# Fitting a minibinder to a PsiF repeat-containing protein

How do you grip a surface made mostly of charged side chains, when water already serves them so well? That was the problem posed by our target, a PsiF repeat-containing protein. Its helical site offered a leucine, a phenylalanine and a few alanines amid lysines, arginines and acids.

The target: MNKRPPLSLIAAFFVAGLAVSPGHAQAPVPCEDMLKDLRAKMTTAKLSDADKAKVQALEAKGVERCNADDDKRANEFFTQALKVLGN

The starting minibinder, 94 residues long: GRIIDALYDFAFGIQRMADAMPGGGEEAERVHDAGAYFAMYAQDREVELRRNGLLDEESEREAALELIEYMREEWRRNVPQLLPLLEALREEVQ

Predicted complex (target, then binder):
């Protein structure tokens, strides 16, 4: 008899994410502004080759969303890249 | 549409889960990377569907299920703790 994992915490995890709603939606930062900030930080960052490649890949995906006028998703990719740079 | 949106939401949620992991470290980095790469692959599928004019939900479901199956092998090696989450996503998009 196969054990069924009781870890259906995924629904609880995603539902718990709802608890972090701050009450008001805000318009996203223009993706071009986040890209400018990302690129400025990239010029001063000291990164391993692996981290540099990761930042560049995330930047490229964010630029694709930004060019498609999908600022929300562009900014998610740029936020990921900034996290690599700031950590 | 809804299925592609669910893929992106899942991927970014994995990254937020990594941000909440105590102490950070190598495991948190692997979980963050898993979410980041899943988002990139989801975008690749979205772009391919749009390029081919396959905008219906059934086409999105097929692409999402293919991506989930593809990622299962990668996550089994690198982040096996995420496999239950991947299975729940598969059930959601079916």
């Amino acid at each position: 008899m196969n054990k069924r994992p009781p870890l259906s915490l995924i629904a609880a995890f995603f539902v718990a994410g709802l608890a972090v709603s701050p009450g008001h939606a805000q318009a996203p930062v223009p993706c071009e502004d986040m890209l400018k900030d990302l690129r400025a930080k990239m010029t001063t960052a000291k990164l391993s080759d692996a981290d540099k490649a990761k930042v560049q890949a995330l930047e490229a995906k964010g630029v694709e969303r930004c060019n498609a006028d999908d600022d929300k998703r562009a900014n998610e990719f740029f936020t990921q890249a900034l996290k690599v740079l700031g950590n | 549409g809804r299925i592609i949106d669910a893929l992106y939401d899942f991927a970014f949620g994995i990254q937020r889960m990594a941000d909440a992991m105590p102490g950070g470290g190598e495991e948190a980095e692997r979980v963050h990377d898993a979410g980041a790469y899943f988002a990139m692959y989801a975008q690749d599928r979205e772009v391919e569907l749009r390029r081919n004019g396959l905008l219906d939900e059934e086409s999105e479901r097929e692409a999402a299920l293919e991506l989930i199956e593809y990622m299962r092998e990668e996550w089994r090696r690198n982040v096996p703790q995420l496999l239950p989450l991947l299975e729940a996503l598969r059930e959601e998009v079916q």

Every structure and binding outcome here was computed, and none was measured.

At the start, the binder's first helix laid Y8 against target R73 and F77. Its second helix set M40 on target A57, L58 and K61, while Q43 hydrogen-bonded to target E64, R65 and the backbone of K61. Salt bridges surrounded these contacts. At each step, a script made one or more substitutions in the template, meaning the best design so far.

## 1. Y8W+F10L+A36L

Y8W+F10L+A36L yielded a binder predicted to grip the target far more firmly than the starting design. On helix 1, W8 kept the tyrosine's contacts with target R73 and F77 and also reached R65, while position 10 made no lasting contact either way. On helix 2, alanine 36 had only grazed target L58, but leucine settled against L58, F77 and Q80.

The binder shifted, its E46 gaining a salt bridge to target R65 and its D19 losing one to K83. Burying more nonpolar surface probably helped, though this step could not apportion the credit. The variant became the template.

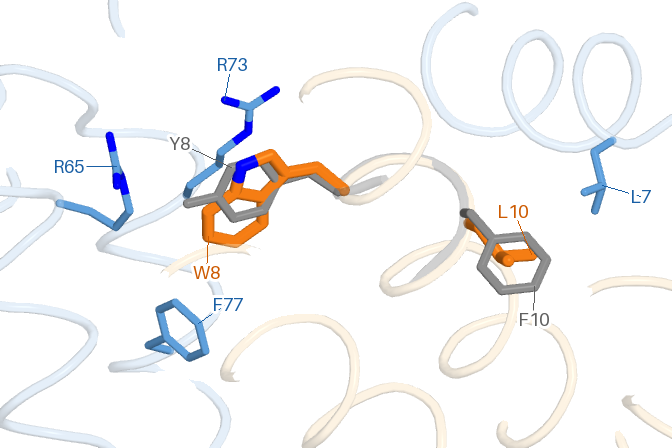
Y8W and F10L near target L7, R65, R73 and F77, with the old binder laid onto the new pose, old side chains gray, new ones orange and target residues blue. In every panel, a dashed line is a polar contact in that particular model; the description keeps to bonds found in a majority of the models.

## 2. V47Y

Against the template, V47Y was predicted to make a far poorer binder. The helix 2 valine had just brushed target E64 and R65; with tyrosine, the binder could not be placed reliably. The contacts offered no explanation, and the template stood.

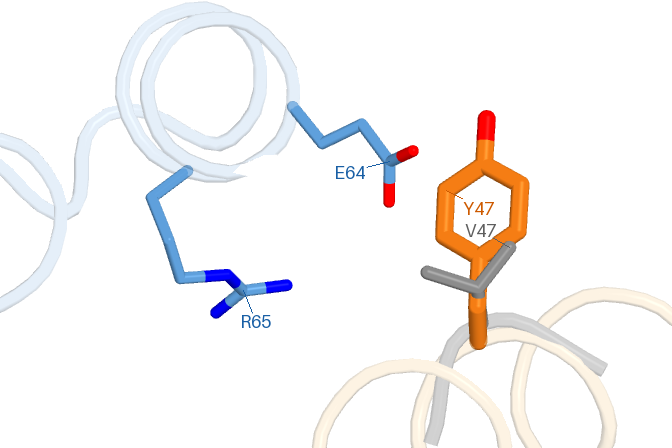
V47Y beside target E64 and R65.

## 3. L85G

Computed binding after L85G was on par with the template's. The leucine, on helix 4, had only skimmed target I10, so glycine presumably had little to lose at the interface. Binder D19 regained its bridge to target K83, but the substitution was not kept.

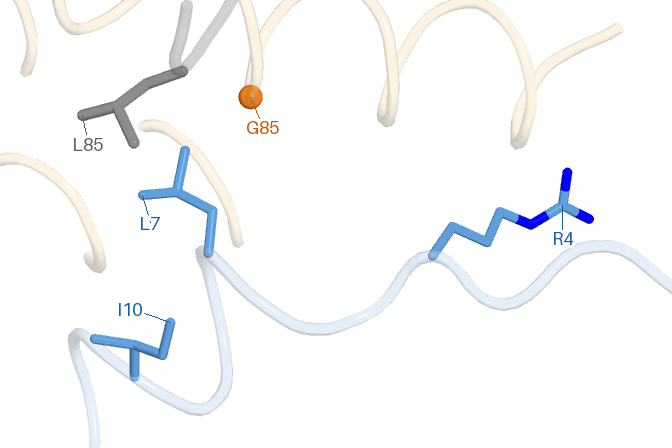
L85G with target R4, L7 and I10.

## 4. D19Q

The D19Q variant's predicted affinity was lower than the template's. The helix 1 aspartate had lain just within reach of target K83, whereas glutamine found no stable partner. Opposite charges attract even without close contact, which may be why removing this one hurt.

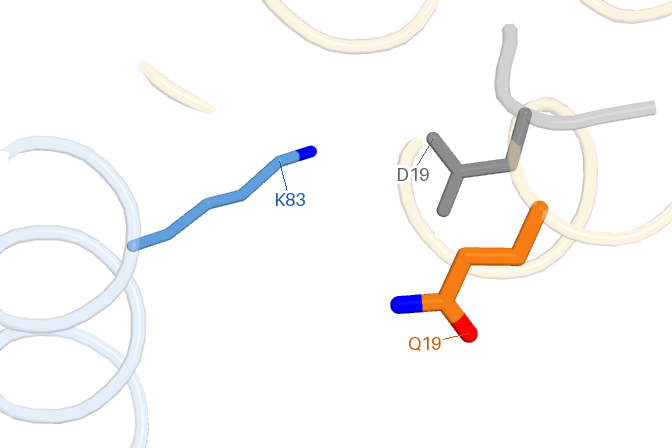
D19Q near target K83.

## 5. D9L+F12K+Q43E

So here was the deal with D9L+F12K+Q43E: it was predicted to bind far worse. No dependable complex emerged. Binder D9 had hardly met the target, but F12 had rested on target R73 and E76, and Q43 had hydrogen-bonded to K61, E64 and R65. Glutamate lacks glutamine's amide donor and would bring negative charge near target E64, making it a plausible, unproven culprit.

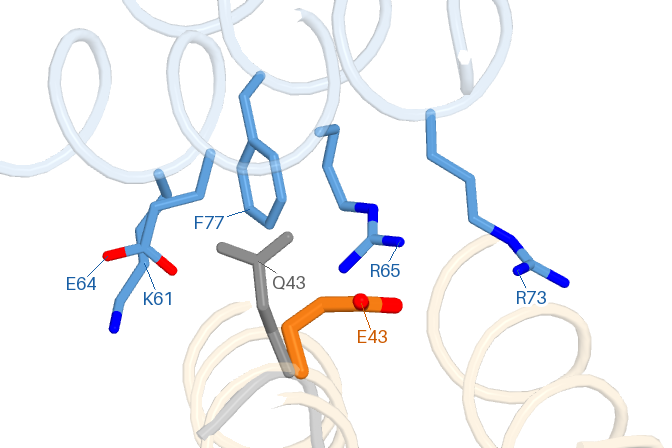
Q43E among target K61, E64, R65, R73 and F77, with the variant laid onto the earlier pose.

## 6. D9N

D9N gave a binder expected to hold on about as firmly as the template. The helix 1 aspartate had glanced off target A11, and asparagine made no persistent contact. This charge apparently mattered little, and the template stayed.

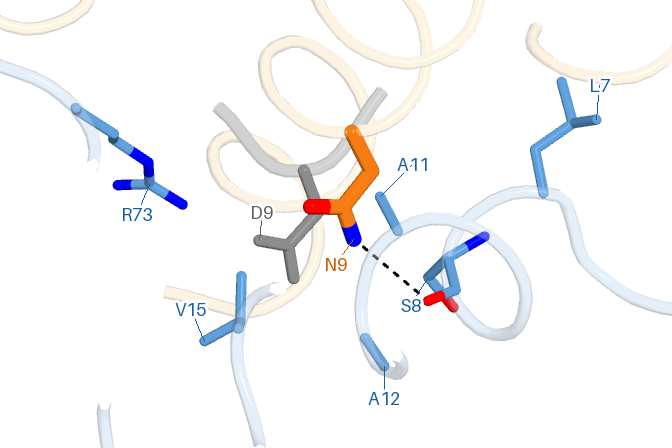
D9N with target L7, S8, A11, A12, V15 and R73.

## 7. V47F

Against the template, V47F was predicted to make a better binder. Where valine had scarcely reached, phenylalanine lay against target E64 and R65. The pose moved: binder Q43 traded packing on target E64 for F77, and binder F12 left target R73.

Charged side chains have hydrocarbon stems that a ring can cover, which may explain the gain. Recall that tyrosine had fared badly here; perhaps its extra hydroxyl could not be accommodated. F47 joined the template.

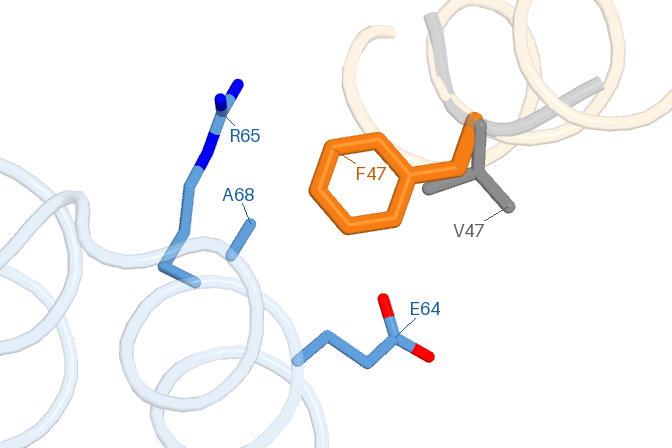
V47F beside target E64, R65 and A68.

## 8. M40F

Modelled binding after M40F was level with the template's. Like methionine, the ring on helix 2 covered target A57, L58 and K61. It added target F77, but binder L36 lost touch with target Q80, so gain and loss may have cancelled. Methionine stayed.

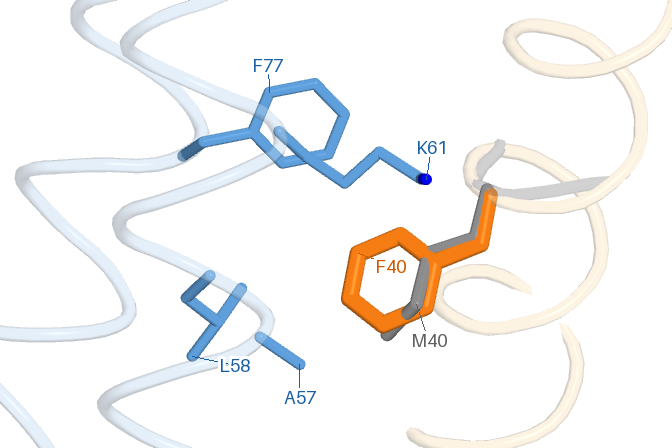
M40F with target A57, L58, K61 and F77, the old binder laid onto the new pose.

## 9. F47E

The F47E variant's computed affinity fell far below the template's. Glutamate replaced the ring's packing on target E64 and R65 with a salt bridge to R65. But the binder shifted, its E46 lost its own bridge to that arginine, and its Q43 left target F77. Seemingly, packing had been surrendered merely to swap one ion pair for another.

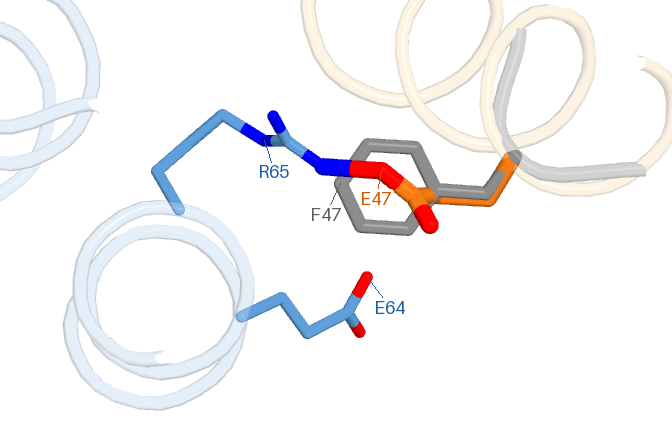
F47E beside target E64 and R65, the old binder laid onto the new pose.

## 10. W8Y+H32L+Y37D

As for W8Y+H32L+Y37D, it was predicted to bind much worse. Y8 still lay on target R73 and F77 and now hydrogen-bonded to R65, while binder Q43 lost its bond to that arginine. On helix 2, L32 gave up histidine's hydrogen bond to target Q80, and D37 lost tyrosine's faint contact with target K54. No single substitution could be blamed.

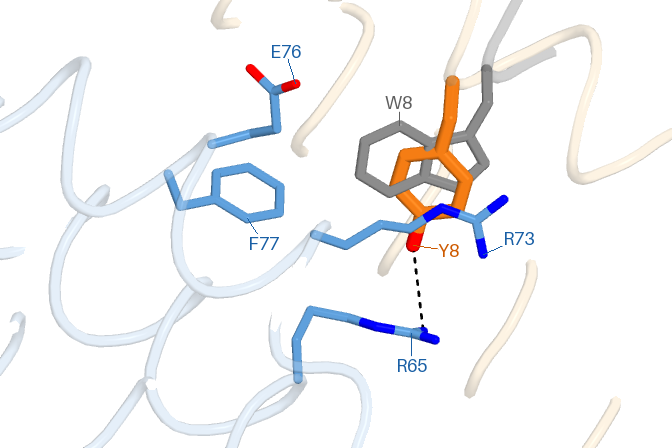
W8Y with target R65, R73, E76 and F77.

## 11. W8Y+Q43S+F47V

W8Y+Q43S+F47V produced a binder modelled to grip far less firmly than the template. Y8 retained target R73 and F77. The short S43 touched target F77 but made none of glutamine's hydrogen bonds, and V47 hardly reached target E64 and R65. The combined retreat from that patch likely contributed.

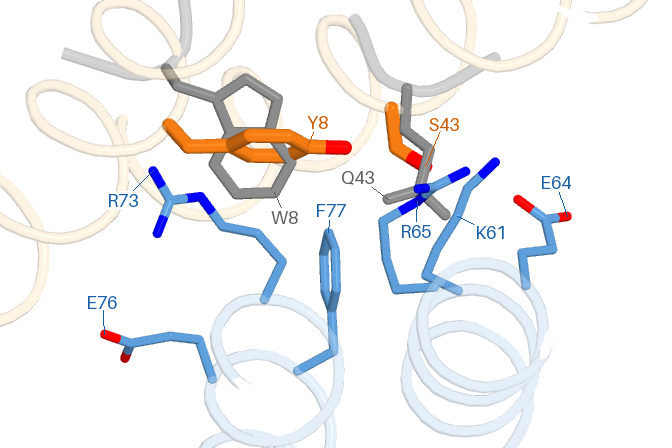
Q43S and W8Y with target K61, E64, R65, R73, E76 and F77.

## 12. D5W+Q43E+E46I

Against the template, D5W+Q43E+E46I was predicted to leave a much poorer binder. Its position on the target became uncertain. The substitutions removed the acids that had paired with target R73 and R65, from helices 1 and 2 respectively, and again replaced the hydrogen-bonding amide at binder position 43. Any of these could have mattered.

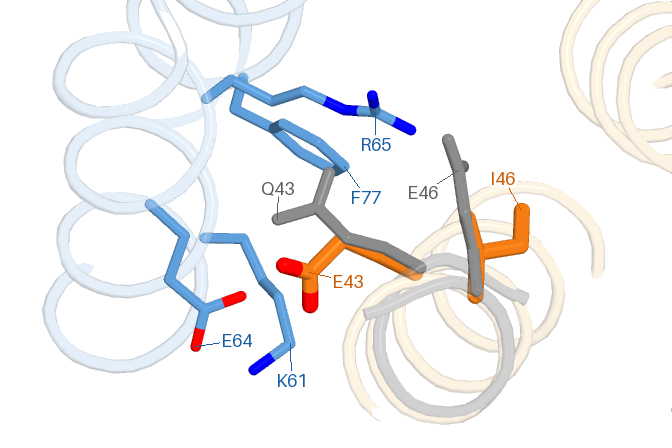
Q43E and E46I with target K61, E64, R65 and F77, the variant laid onto the earlier pose.

## 13. L36R+E46H+R50Y

Predicted binding after L36R+E46H+R50Y was far worse than the template's, with no trustworthy docking. Along helix 2, L36 had leaned on target Q80, E46 had paired with target R65, and R50 had sat near that same positive charge. Any relief from repulsion was presumably outweighed, perhaps by losing the bridge or putting a charge in leucine's place.

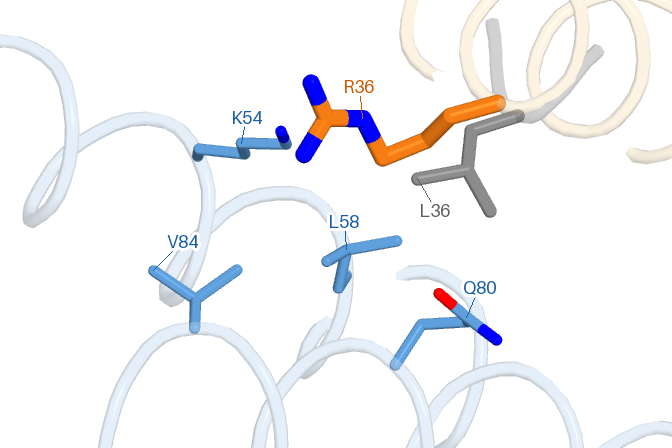
L36R with target K54, L58, Q80 and V84, the variant laid onto the earlier pose.

## 14. H32Y+M40F+Q43I

The H32Y+M40F+Q43I variant's expected affinity was far lower than the template's, and its binding geometry was unresolved. M40F alone had been tolerated, so suspicion fell on the others. Binder H32 had hydrogen-bonded to target Q80, and isoleucine's side chain could never reproduce Q43's bonds to target K61, E64 and R65.

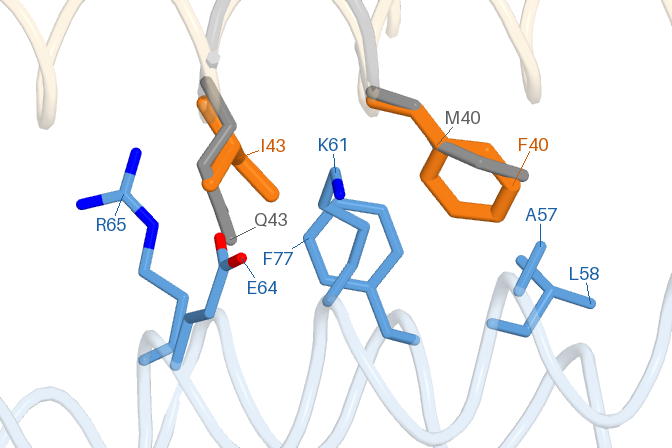
Q43I and M40F with target A57, L58, K61, E64, R65 and F77, the variant laid onto the earlier pose.

## 15. W8Y+L10F+M40F

Here was the story with W8Y+L10F+M40F: it was computed to bind worse. Y8 held target R73 but lost F77, which binder F40 picked up; position 10 remained disengaged. Binder H32 and L36 both let go of target Q80, with L36 meeting K54 instead. The larger residue at 40 apparently could not offset these losses.

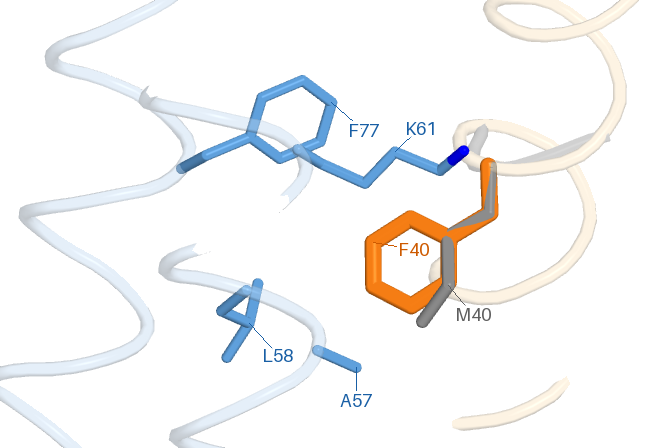
M40F against target A57, L58, K61 and F77, the old binder laid onto the new pose.

## 16. H32S

H32S yielded a binder predicted to hold the target more firmly than the template did. Yet histidine had hydrogen-bonded to target Q80 from helix 2, and serine made no regular contact. Binder Q15 now rested on Q80, while binder E29 drew near the like-charged target D51. Perhaps the smaller residue let its neighbours settle, but the contacts did not clearly explain the gain. S32 was carried forward.

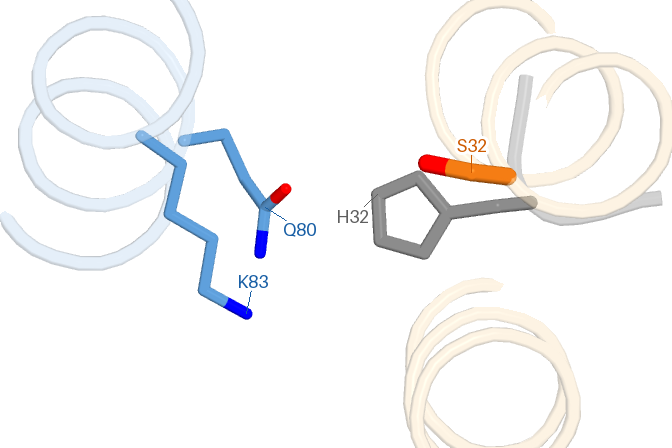
H32S near target Q80 and K83.

## 17. W8Y

Against the new template, W8Y was predicted to make a poorer binder. Tryptophan had spread across target R65, R73, E76 and F77; tyrosine packed only against R73 and hydrogen-bonded to R65. With this substitution now isolated, the indole's broad face appeared to be worth more than the added hydrogen bond.

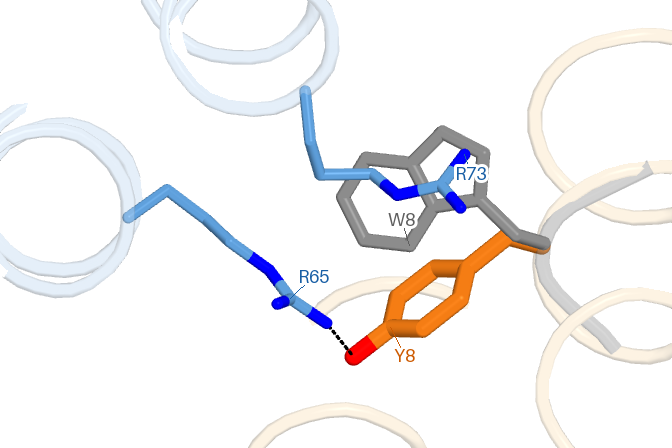
W8Y with target R65 and R73, the old binder laid onto the new pose.

## 18. E46K

Computed binding after E46K was far worse than the template's. The helix 2 glutamate had formed a salt bridge with target R65, and with lysine no convincing arrangement was found. The reversal most likely turned attraction into repulsion.

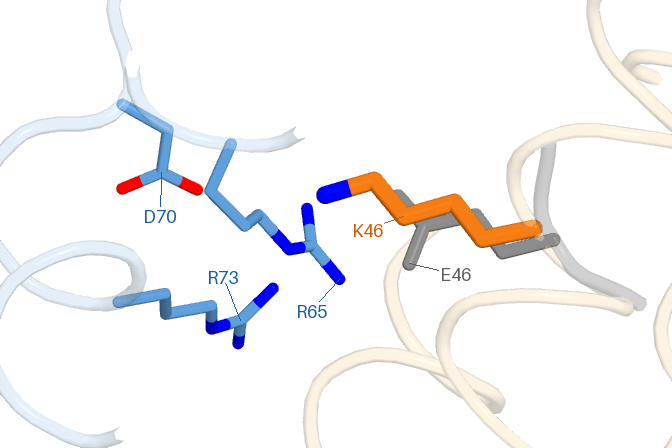
E46K with target R65, D70 and R73, the variant laid onto the earlier pose.

## What this target asked of a binder

The best design came from step 16. It carried Y8W+F10L+H32S+A36L+V47F and was predicted to bind far better than the start, through a confidently modelled interface.

Its sequence: GRIIDALWDLAFGIQRMADAMPGGGEEAERVSDAGLYFAMYAQDREFELRRNGLLDEESEREAALELIEYMREEWRRNVPQLLPLLEALREEVQ

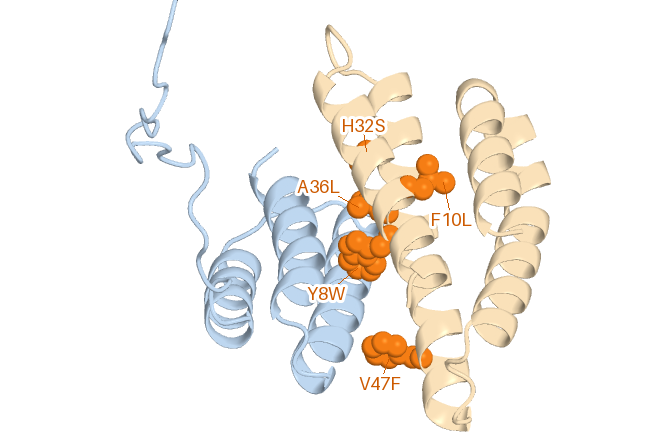
The whole final complex, with the target pale blue, the binder pale orange and side chains changed from the start as orange spheres.

So how was this charged surface gripped? The predictions favored nonpolar side chains covering both its hydrophobic residues and the stems of its charged ones. That meant tryptophan at binder position 8, across target R65, R73, E76 and F77, and phenylalanine at 47, on target E64 and R65. Binder L36 and M40 covered the area around target L58, although L36 was never tested alone and phenylalanine served equally at 40.

They also favored matched polar partners: an acid at binder position 46 for target R65, aspartate at 19 for target K83, and probably glutamine at 43, whose replacements all fared badly but always had company. Binder D5, D33 and D44 added bridges to target R73, K54 and K61. At position 32, small serine was preferred to histidine.

The substitutions to avoid, by these predictions, were tyrosine at 8, tyrosine or glutamate at 47, and lysine at 46. At both 8 and 47, a new polar bond was a poor trade for broad aromatic packing.